Student: What is the target?

Tutor: An archaeal protein containing a DUF6884 domain.

Student: The target sequence is: MITIKVALVTACGAKKENTPQPAGKLYKSSRIRHLYRRSKELGLPFYILSAKYGLVNADTVIEPYDKVMTPERAAELLPQVREVIKNFDLIIFYKGGARKEYRELIEKACKETGTRLISFGYGNMGDIRNLDKILEGALYGI

The starting antibody Fv is: VH: EVQLQQSGAELVRPGASVKLSCTASGFTFTDYSIHWVKQRPEQGLEWIGRIYARGGKTRYAPKFQDKATITADTSSNTAYLQLSSLTSEDTAVYYCTRPKSKKQPGMAYWGQGTTLTVSS VL: DIQMTQTTSSLSASLGDRVTISCRASQDISSNLNWYQQKPDGTVKLLIYYADILESGVPSRFSGSGSGTDYSLTISNLEQEDIATYFCQQSQSFTLTFGGGTKVEIK

Predicted starting complex, target first:
């Protein structure tokens, strides 16, 4: 039996709930909540790229915070992001809502670990709903 | 050593069908996809489609959806490209390829190519 | 489908020259870009994958660069054996597409 290990990733949001939550529920973001629901439906590990915590599993309870992803912070987080990324063969990154610092961080981590990165999102998509087709194309195209 | 051995040249008449083969060795056939690429004389490369042999999962470029059928026989580690209703536009060299690794989809392994000539 | 464009179909250069071949995607492909060399005898070889990682056994005079929609392949010191056609190819979409190719000749 052959499978590749795939994770879904997106950047965190600015607005947060005021109490500790699973990372997938912490952000007041319809994007993140939709991705979280889809990840559960597909059995797909989901991680949120956080300016404070680095790459964190969406099921992990984390505290609200106000840290901004700067280039300097991205550099500080890169080792942690690489350590998570190296456990996967493919990262599917939803890039809608992501400032360039988040996108560049995930791209750099994937390049350094040799992990494939496929990005999707934004208006030609619709697109979270098409995640199952994206996953199928990735799984059967290796 | 990964190898993709393709069937020999074909000369066929317009309107016929042809089935080209690609026999794999040196890797687990059911763990990777086999891709087909067309190159017309003096032209560029065109991706036709691929098959993932475990379960026979195919995908085709839209241009080839009604022209090409890709199949695989896991007992012989062989992928096939069938082309139907042949015209002069189908005269080309056809390559089978395999991705580098499960992590990187660049086509690191290429068959030697099969020349198909469609002639009256 | 993602369209790949190599605007230069043919170029001539002298031995020892630095040669740069451009490739543009119709949308962001997140460095999911491969380069292939096709020799005059038809043999095709992967040179570079993931935009800038050199395939094993490929001479270091080859390098790749770019991001987003714009990518390039550079040969730093053109040699006789580098006479070939060079193709870019995206793997962001699962409908794979190639650029039209750039033929390199020695003048």
């Amino acid at each position: 039996m052959i499978t590749i290990k795939v994770a879904l990733v997106t950047a965190c949001g600015a607005k947060k709930e005021n109490t500790p939550q699973p990372a997938g529920k912490l952000y007041k973001s319809s994007r993140i909540r939709h991705l979280y629901r889809r990840s559960k439906e597909l059995g797909l590990p989901f991680y949120i790229l956080s300016a404070k915590y680095g790459l964190v599993n969406a099921d992990t309870v984390i505290e609200p915070y106000d840290k901004v992803m700067t280039p300097e912070r991205a550099a500080e987080l890169l080792p942690q992001v690489r350590e998570v990324i190296k456990n996967f063969d493919l990262i599917i990154f939803y890039k809608g809502g992501a400032r360039k610092e988040y996108r560049e961080l995930i791209e750099k981590a994937c390049k350094e670990t040799g992990t494939r990165l496929i990005s999707f999102g934004y208006g030609n998509m619709g697109d979270i709903r098409n995640l199952d087709k994206i996953l199928e194309g990735a799984l059967y195209g290796i | 050593e990964v190898q993709l051995q393709q069937s020999g040249a074909e000369l066929v008449r317009p309107g016929a069908s042809v089935k080209l083969s690609c026999t794999a060795s040196g890797f687990t056939f059911t763990d990777y996809s086999i891709h087909w690429v067309k190159q017309r004389p003096e032209q560029g490369l065109e991706w036709i489609g691929r098959i993932y042999a475990r379960g026979g999962k195919t995908r085709y470029a839209p241009k080839f959806q009604d022209k090409a059928t890709i199949t695989a026989d896991t007992s012989s580690n062989t992928a096939y490209l069938q082309l139907s209703s042949l015209t002069s536009e189908d005269t080309a060299v056809y390559y089978c390829t395999r991705p580098k690794s499960k992590k990187q989809p660049g086509m690191a392994y290429w068959g030697q190519g099969t020349t198909l000539t469609v002639s009256s | 489908d993602i369209q790949m464009t190599q605007t230069t179909s043919s170029l001539s250069a002298s031995l020892g020259d630095r040669v740069t071949i451009s490739c543009r995607a119709s949308q962001d492909i997140s460095s999911n870009l491969n380069w292939y060399q096709q020799k005059p005898d038809g043999t095709v070889k992967l040179l570079i994958y993931y935009a800038d990682i050199l395939e094993s056994g490929v001479p270091s005079r080859f390098s790749g660069s770019g991001s987003g929609t714009d990518y390039s392949l550079t040969i730093s010191n053109l040699e006789q054996e580098d006479i070939a056609t060079y193709f870019c190819q995206q793997s962001q979409s699962f409908t794979l597409t190639f650029g039209g190719g750039t033929k390199v000749e020695i003048k």

Where is the site?

Tutor: It spans the target's two termini and nearby strands and helices. The structures and binding changes are all computed, and none is confirmed by measurement. H: and L: mark the antibody's heavy and light chains, each numbered sequentially; unprefixed residues are the target's.

Student: Predict the consequence of H:p.Tyr32Gly with L:p.Ser30Gln.

Tutor: Probably much weaker engagement than the parent sequence, meaning the best design so far. H:Tyr32 only grazes Ile142, and L:Ser30 hydrogen-bonds to Ser119. The variant has no reliable pose, though glycine might loosen CDR-H1.

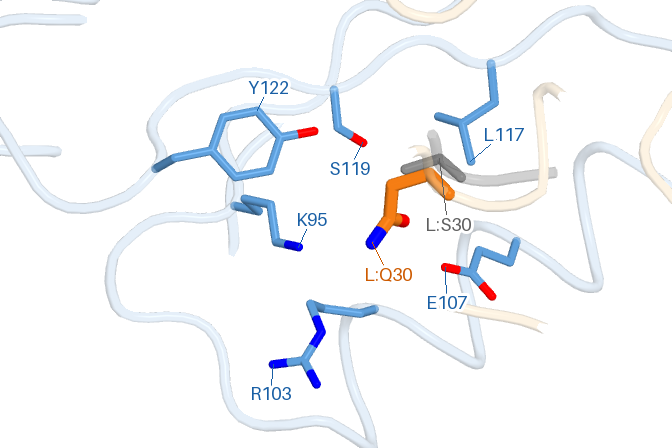
L:p.Ser30Gln near Leu117 and Ser119, with the old side chain gray, the new one orange and target residues blue. Here and below, any dashes link polar atoms that lie close in one sampled model; a bond that most other predictions lack is treated as absent in the text.

Student: Is H:p.Lys57Asn with H:p.Lys103Leu neutral?

Tutor: No, it is predicted to be very detrimental. H:Lys57 lies against Tyr140 and H:Lys103 against Asp89. No dependable pose emerges, but losing a positive charge beside that acid plausibly hurts.

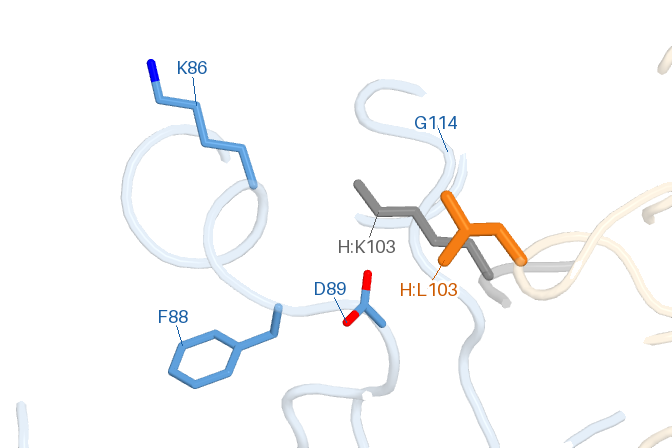
H:p.Lys103Leu near Lys86, Phe88 and Asp89.

Student: My colleague thinks H:p.Lys57Trp with H:p.Gln104Ala binds more poorly. Is that true?

Tutor: Yes, the prediction is far poorer. H:Trp57 keeps the Tyr140 contact and adds Met1, but H:Ala104 cannot make glutamine's hydrogen bond to the Gly114 backbone. H:Ser33 also loses its backbone pairing with Ile142. Extra packing apparently cannot compensate.

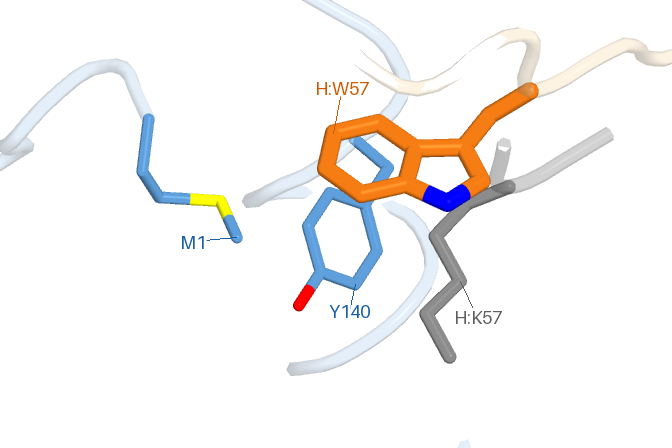
H:p.Lys57Trp beside Met1 and Tyr140.

Student: What should H:p.Met107Phe with L:p.Leu96Tyr do?

Tutor: Probably strengthen engagement, so both edits enter the parent sequence. Neither old residue touches the target steadily, nor does H:Phe107, and L:Tyr96 just brushes Gly141. However, H:Arg50 and H:Arg59 gain salt bridges to Glu136, so the aromatics may help indirectly by settling the loops.

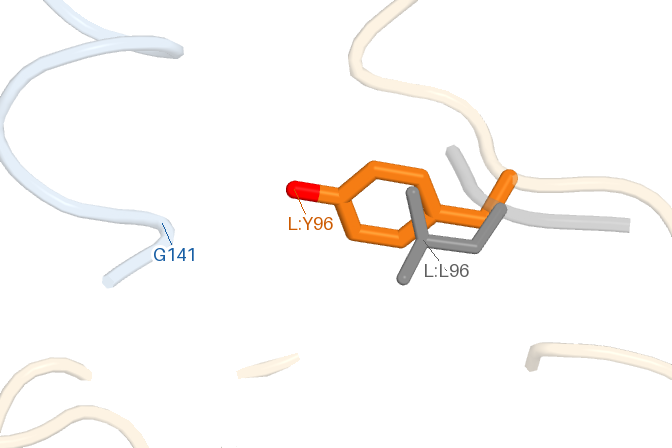
L:p.Leu96Tyr beside Gly141.

Student: Is H:p.Gly55Lys with L:p.Ser30His a neutral change?

Tutor: No, it is predicted to be beneficial, and both are carried forward. H:Lys55 in CDR-H2 reaches Tyr140, where glycine made no lasting contact. L:His30 in CDR-L1 keeps serine's contacts with Leu117 and Ser119, adding packing on Ile118 and a hydrogen bond to Glu107. A polar ring seems to suit this mixed surface, though either edit could be responsible.

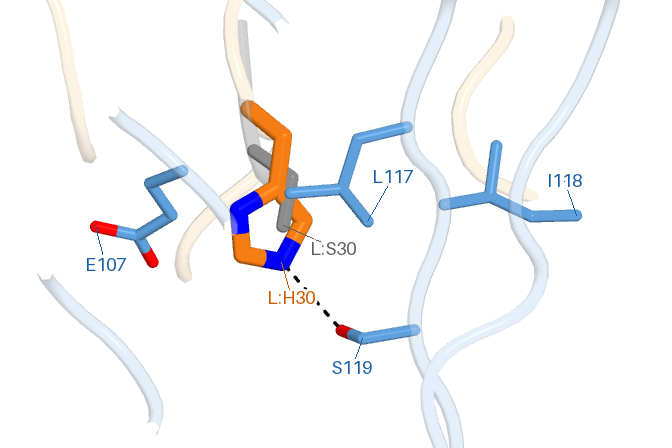
L:p.Ser30His with Glu107, Leu117, Ile118 and Ser119.

Student: Does H:p.Pro105Gly with L:p.His30Thr bind more poorly, as my colleague suspects?

Tutor: No, predicted binding is comparable, and the parent sequence stays. H:Gly105 retains little of proline's packing on Arg116 and Ile142. L:Thr30 trades histidine's contacts for a hydrogen bond to the Leu117 backbone. A salt bridge from L:Asp28 to Lys95 may offset the losses.

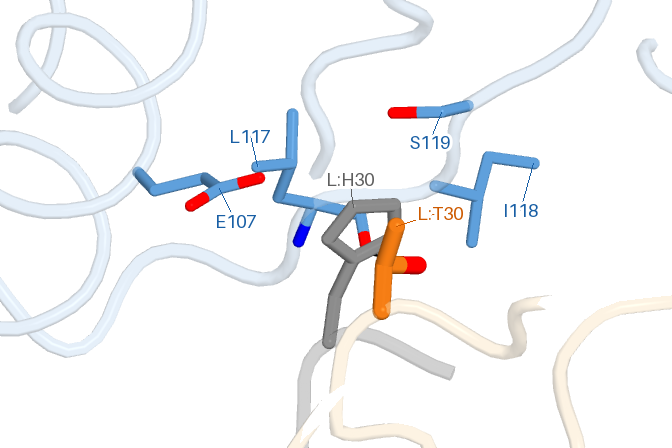
L:p.His30Thr near Glu107, Leu117 and Ser119.

Student: Predict the effect of H:p.Lys55Gly with L:p.Tyr96Leu.

Tutor: Probably far weaker engagement, with no trustworthy pose. These reversions remove the H:Lys55 packing on Tyr140 and the hydrogen bond L:Tyr96 now makes to the Gly141 backbone. That suggests at least one of them matters.

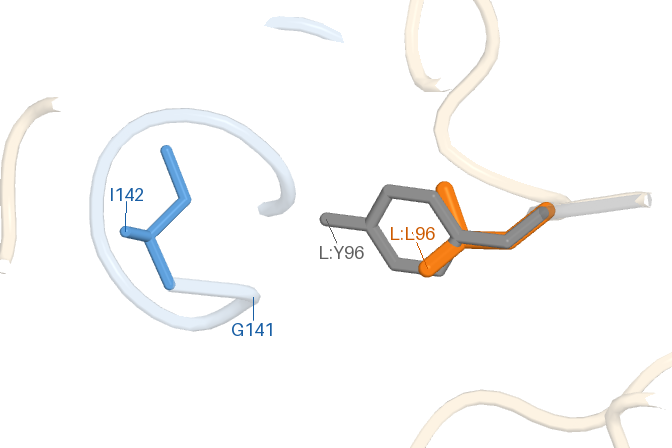
L:p.Tyr96Leu near Gly141 and Ile142, with the variant laid onto the parent sequence's pose.

Student: Is binding indifferent to H:p.Asp31Ser with H:p.Tyr32Leu?

Tutor: No, the pair is predicted to be detrimental. Both old residues rest on Ile2. H:Ser31 has no stable contact, H:Leu32 packs on Ile142 instead, and H:Ser33 loses its bonds to Gly141 and Ile142. CDR-H1 may need to hold both termini together.

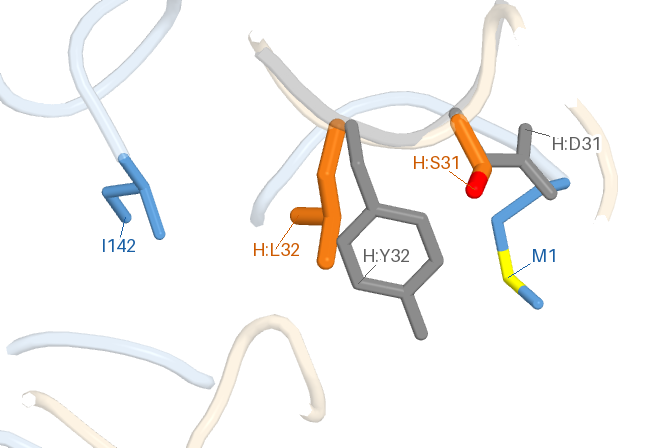
H:p.Asp31Ser and H:p.Tyr32Leu near Met1 and Ile142, with the old binder laid onto the new pose.

Student: My colleague expects poorer binding from H:p.Arg54Glu with L:p.Tyr50Phe. Do you agree?

Tutor: No, computed binding is similar, so neither is kept. H:Glu54 touches Met1 as arginine does, suggesting charge matters little there. L:Phe50 gives up tyrosine's contacts with Thr115, Arg116 and Leu117 but packs on Cys110 and Lys111, apparently an even trade.

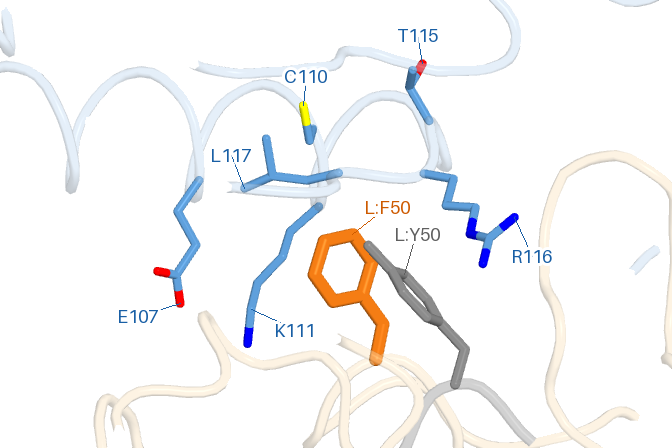
L:p.Tyr50Phe near Cys110, Lys111, Thr115 and Leu117.

Student: How should H:p.Ser33Leu with L:p.Phe94Ile affect engagement?

Tutor: Probably weaken it greatly; the pose becomes uncertain. H:Ser33 hydrogen-bonds to the backbone of Gly141 and Ile142, which a leucine side chain cannot do. L:Phe94 covers Ile118, Gly137 and Ala138, a nonpolar patch that isoleucine may fill less well.

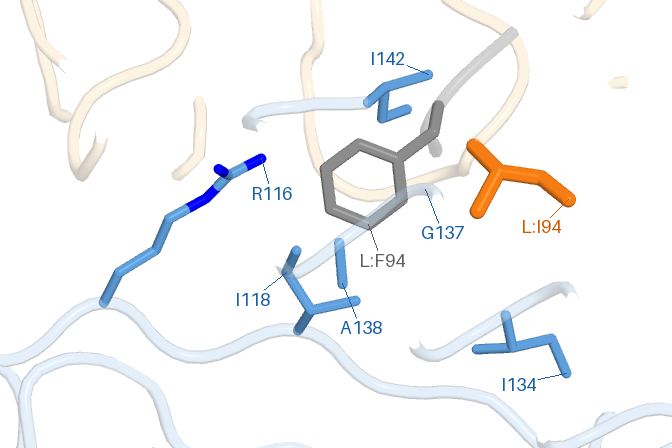
L:p.Phe94Ile near Ile118, Gly137 and Ala138.

Student: Is H:p.Thr58Gly with L:p.Asn32Gly neutral?

Tutor: No, it is modelled as highly detrimental. H:58 makes no steady contact either way, but L:Gly32 forfeits asparagine's hydrogen bonds to Arg116 and the Leu117 backbone. That is the likelier cause, although both glycines could add flexibility.

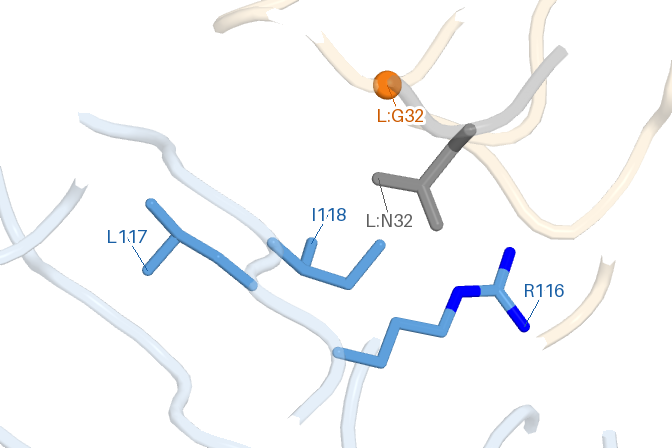
L:p.Asn32Gly beside Arg116, Leu117 and Ile118.

Student: Is my colleague right that H:p.Ser33Tyr with H:p.Arg50Thr binds more poorly?

Tutor: Yes, much more poorly by prediction, and without a credible pose. Tyrosine may crowd the C-terminal backbone that H:Ser33 bonds to, while threonine is probably too short to replace H:Arg50 against Tyr140 and Gly141.

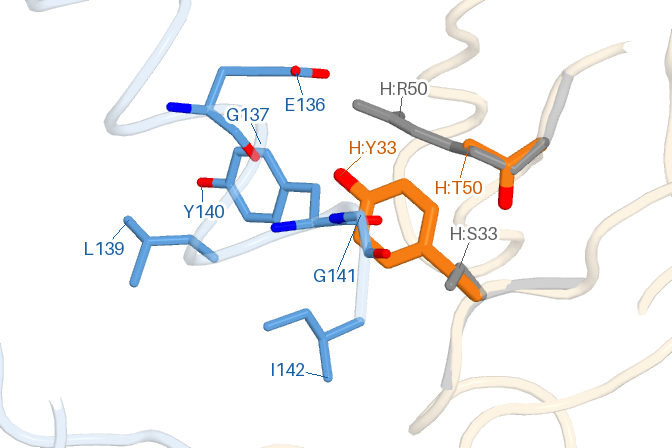
H:p.Ser33Tyr and H:p.Arg50Thr near Tyr140, Gly141 and Ile142, with the variant laid onto the parent sequence's pose.

Student: Predict the consequence of L:p.Ser91Arg with L:p.Tyr96Phe.

Tutor: Probably much weaker engagement. In CDR-L3, L:Arg91 keeps the backbone hydrogen bond to Arg116 but puts a positive charge beside it. L:Phe96 lacks the hydroxyl and loses the bond to Gly141. Repulsion and the missing bond could both contribute.

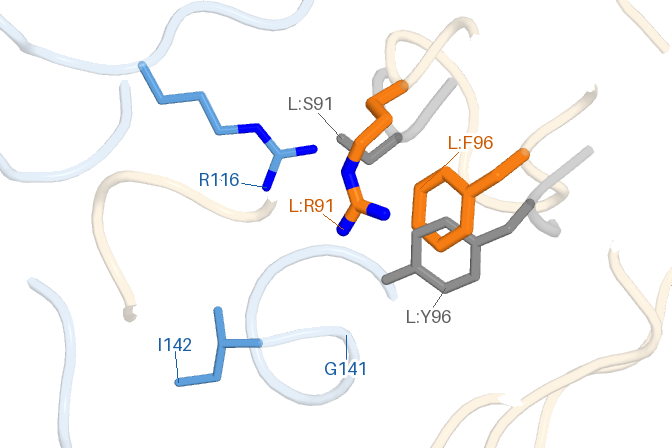
L:p.Ser91Arg and L:p.Tyr96Phe near Arg116, Gly141 and Ile142.

Student: Is H:p.Pro99Ile with H:p.Lys103Arg neutral for binding?

Tutor: No, it is predicted to help, and both join the parent sequence. In CDR-H3, H:Ile99 packs on Ile142 as proline does. H:Arg103 preserves the Asp89 salt bridge and adds hydrogen bonds to the backbone of Lys86, Phe88 and Thr113. Guanidinium's extra donors offer a plausible explanation, though the edits are not separated.

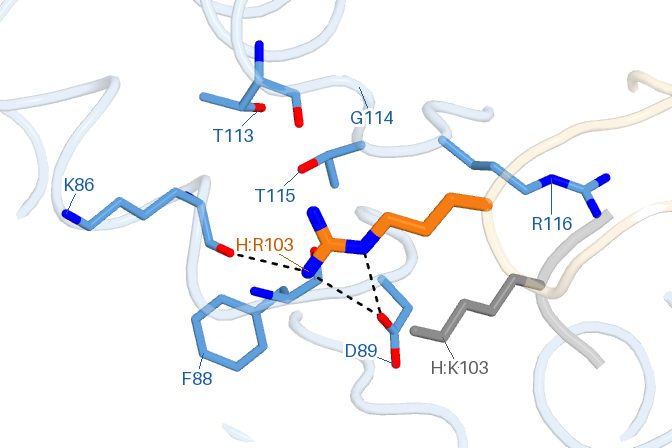
H:p.Lys103Arg with Lys86, Phe88, Asp89 and Thr113.

Student: My colleague thinks H:p.Ser33Ile with H:p.Arg59Trp weakens binding. Does it?

Tutor: Yes, the predicted drop is large. H:Ile33 replaces serine's hydrogen bond, now to the Tyr140 backbone, with packing on Tyr140 and Ile142. H:Trp59 touches Gly137 but loses arginine's Glu136 salt bridge and Lys133 backbone bond. Nonpolar contact seems a poor substitute here.

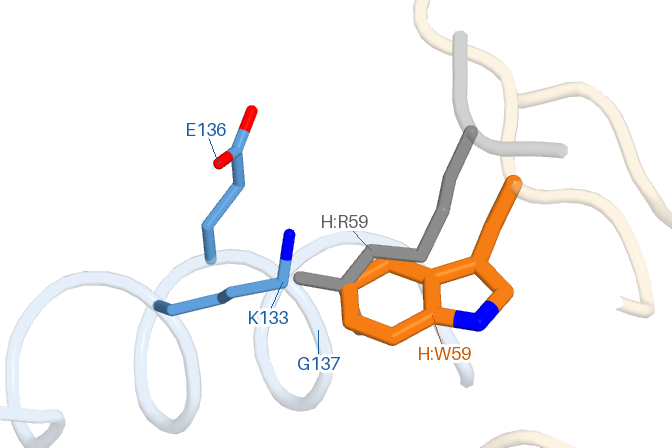
H:p.Arg59Trp near Lys133, Glu136 and Gly137.

Student: Which design is best overall?

Tutor: The one carrying H:p.Gly55Lys, H:p.Pro99Ile, H:p.Lys103Arg, H:p.Met107Phe, L:p.Ser30His and L:p.Leu96Tyr. It has a confidently modelled interface and is predicted to bind far better than the start.

Its sequence is: VH: EVQLQQSGAELVRPGASVKLSCTASGFTFTDYSIHWVKQRPEQGLEWIGRIYARKGKTRYAPKFQDKATITADTSSNTAYLQLSSLTSEDTAVYYCTRIKSKRQPGFAYWGQGTTLTVSS VL: DIQMTQTTSSLSASLGDRVTISCRASQDIHSNLNWYQQKPDGTVKLLIYYADILESGVPSRFSGSGSGTDYSLTISNLEQEDIATYFCQQSQSFTYTFGGGTKVEIK

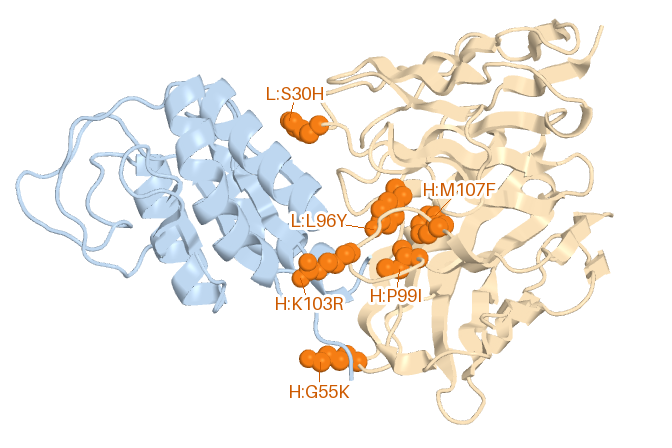
The final complex, with the target pale blue, the binder pale orange and side chains that differ from the start as orange spheres.

Student: What does this target want from a binder?

Tutor: The predictions favor hydrogen-bonding groups along its exposed backbone: a small serine at H:33 and tyrosine at L:96 for the C-terminus, and asparagine at L:32 for Leu117. They favor arginines at H:50 and H:59 for Glu136, and at H:103 for Asp89. Packing comes from H:Asp31 and H:Tyr32 on Ile2, long lysines at H:55 and H:57 on Tyr140, H:Ile99 on Ile142, and L:Phe94 on the Ile118 patch. H:54, H:105, L:30 and L:50 appear more tolerant.

They disfavor bulk at H:33, positive charge at L:91, glycine at H:32 or L:32, and trading salt bridges or hydrogen bonds for nonpolar contact. Because the edits come in pairs, each single-position preference remains an inference.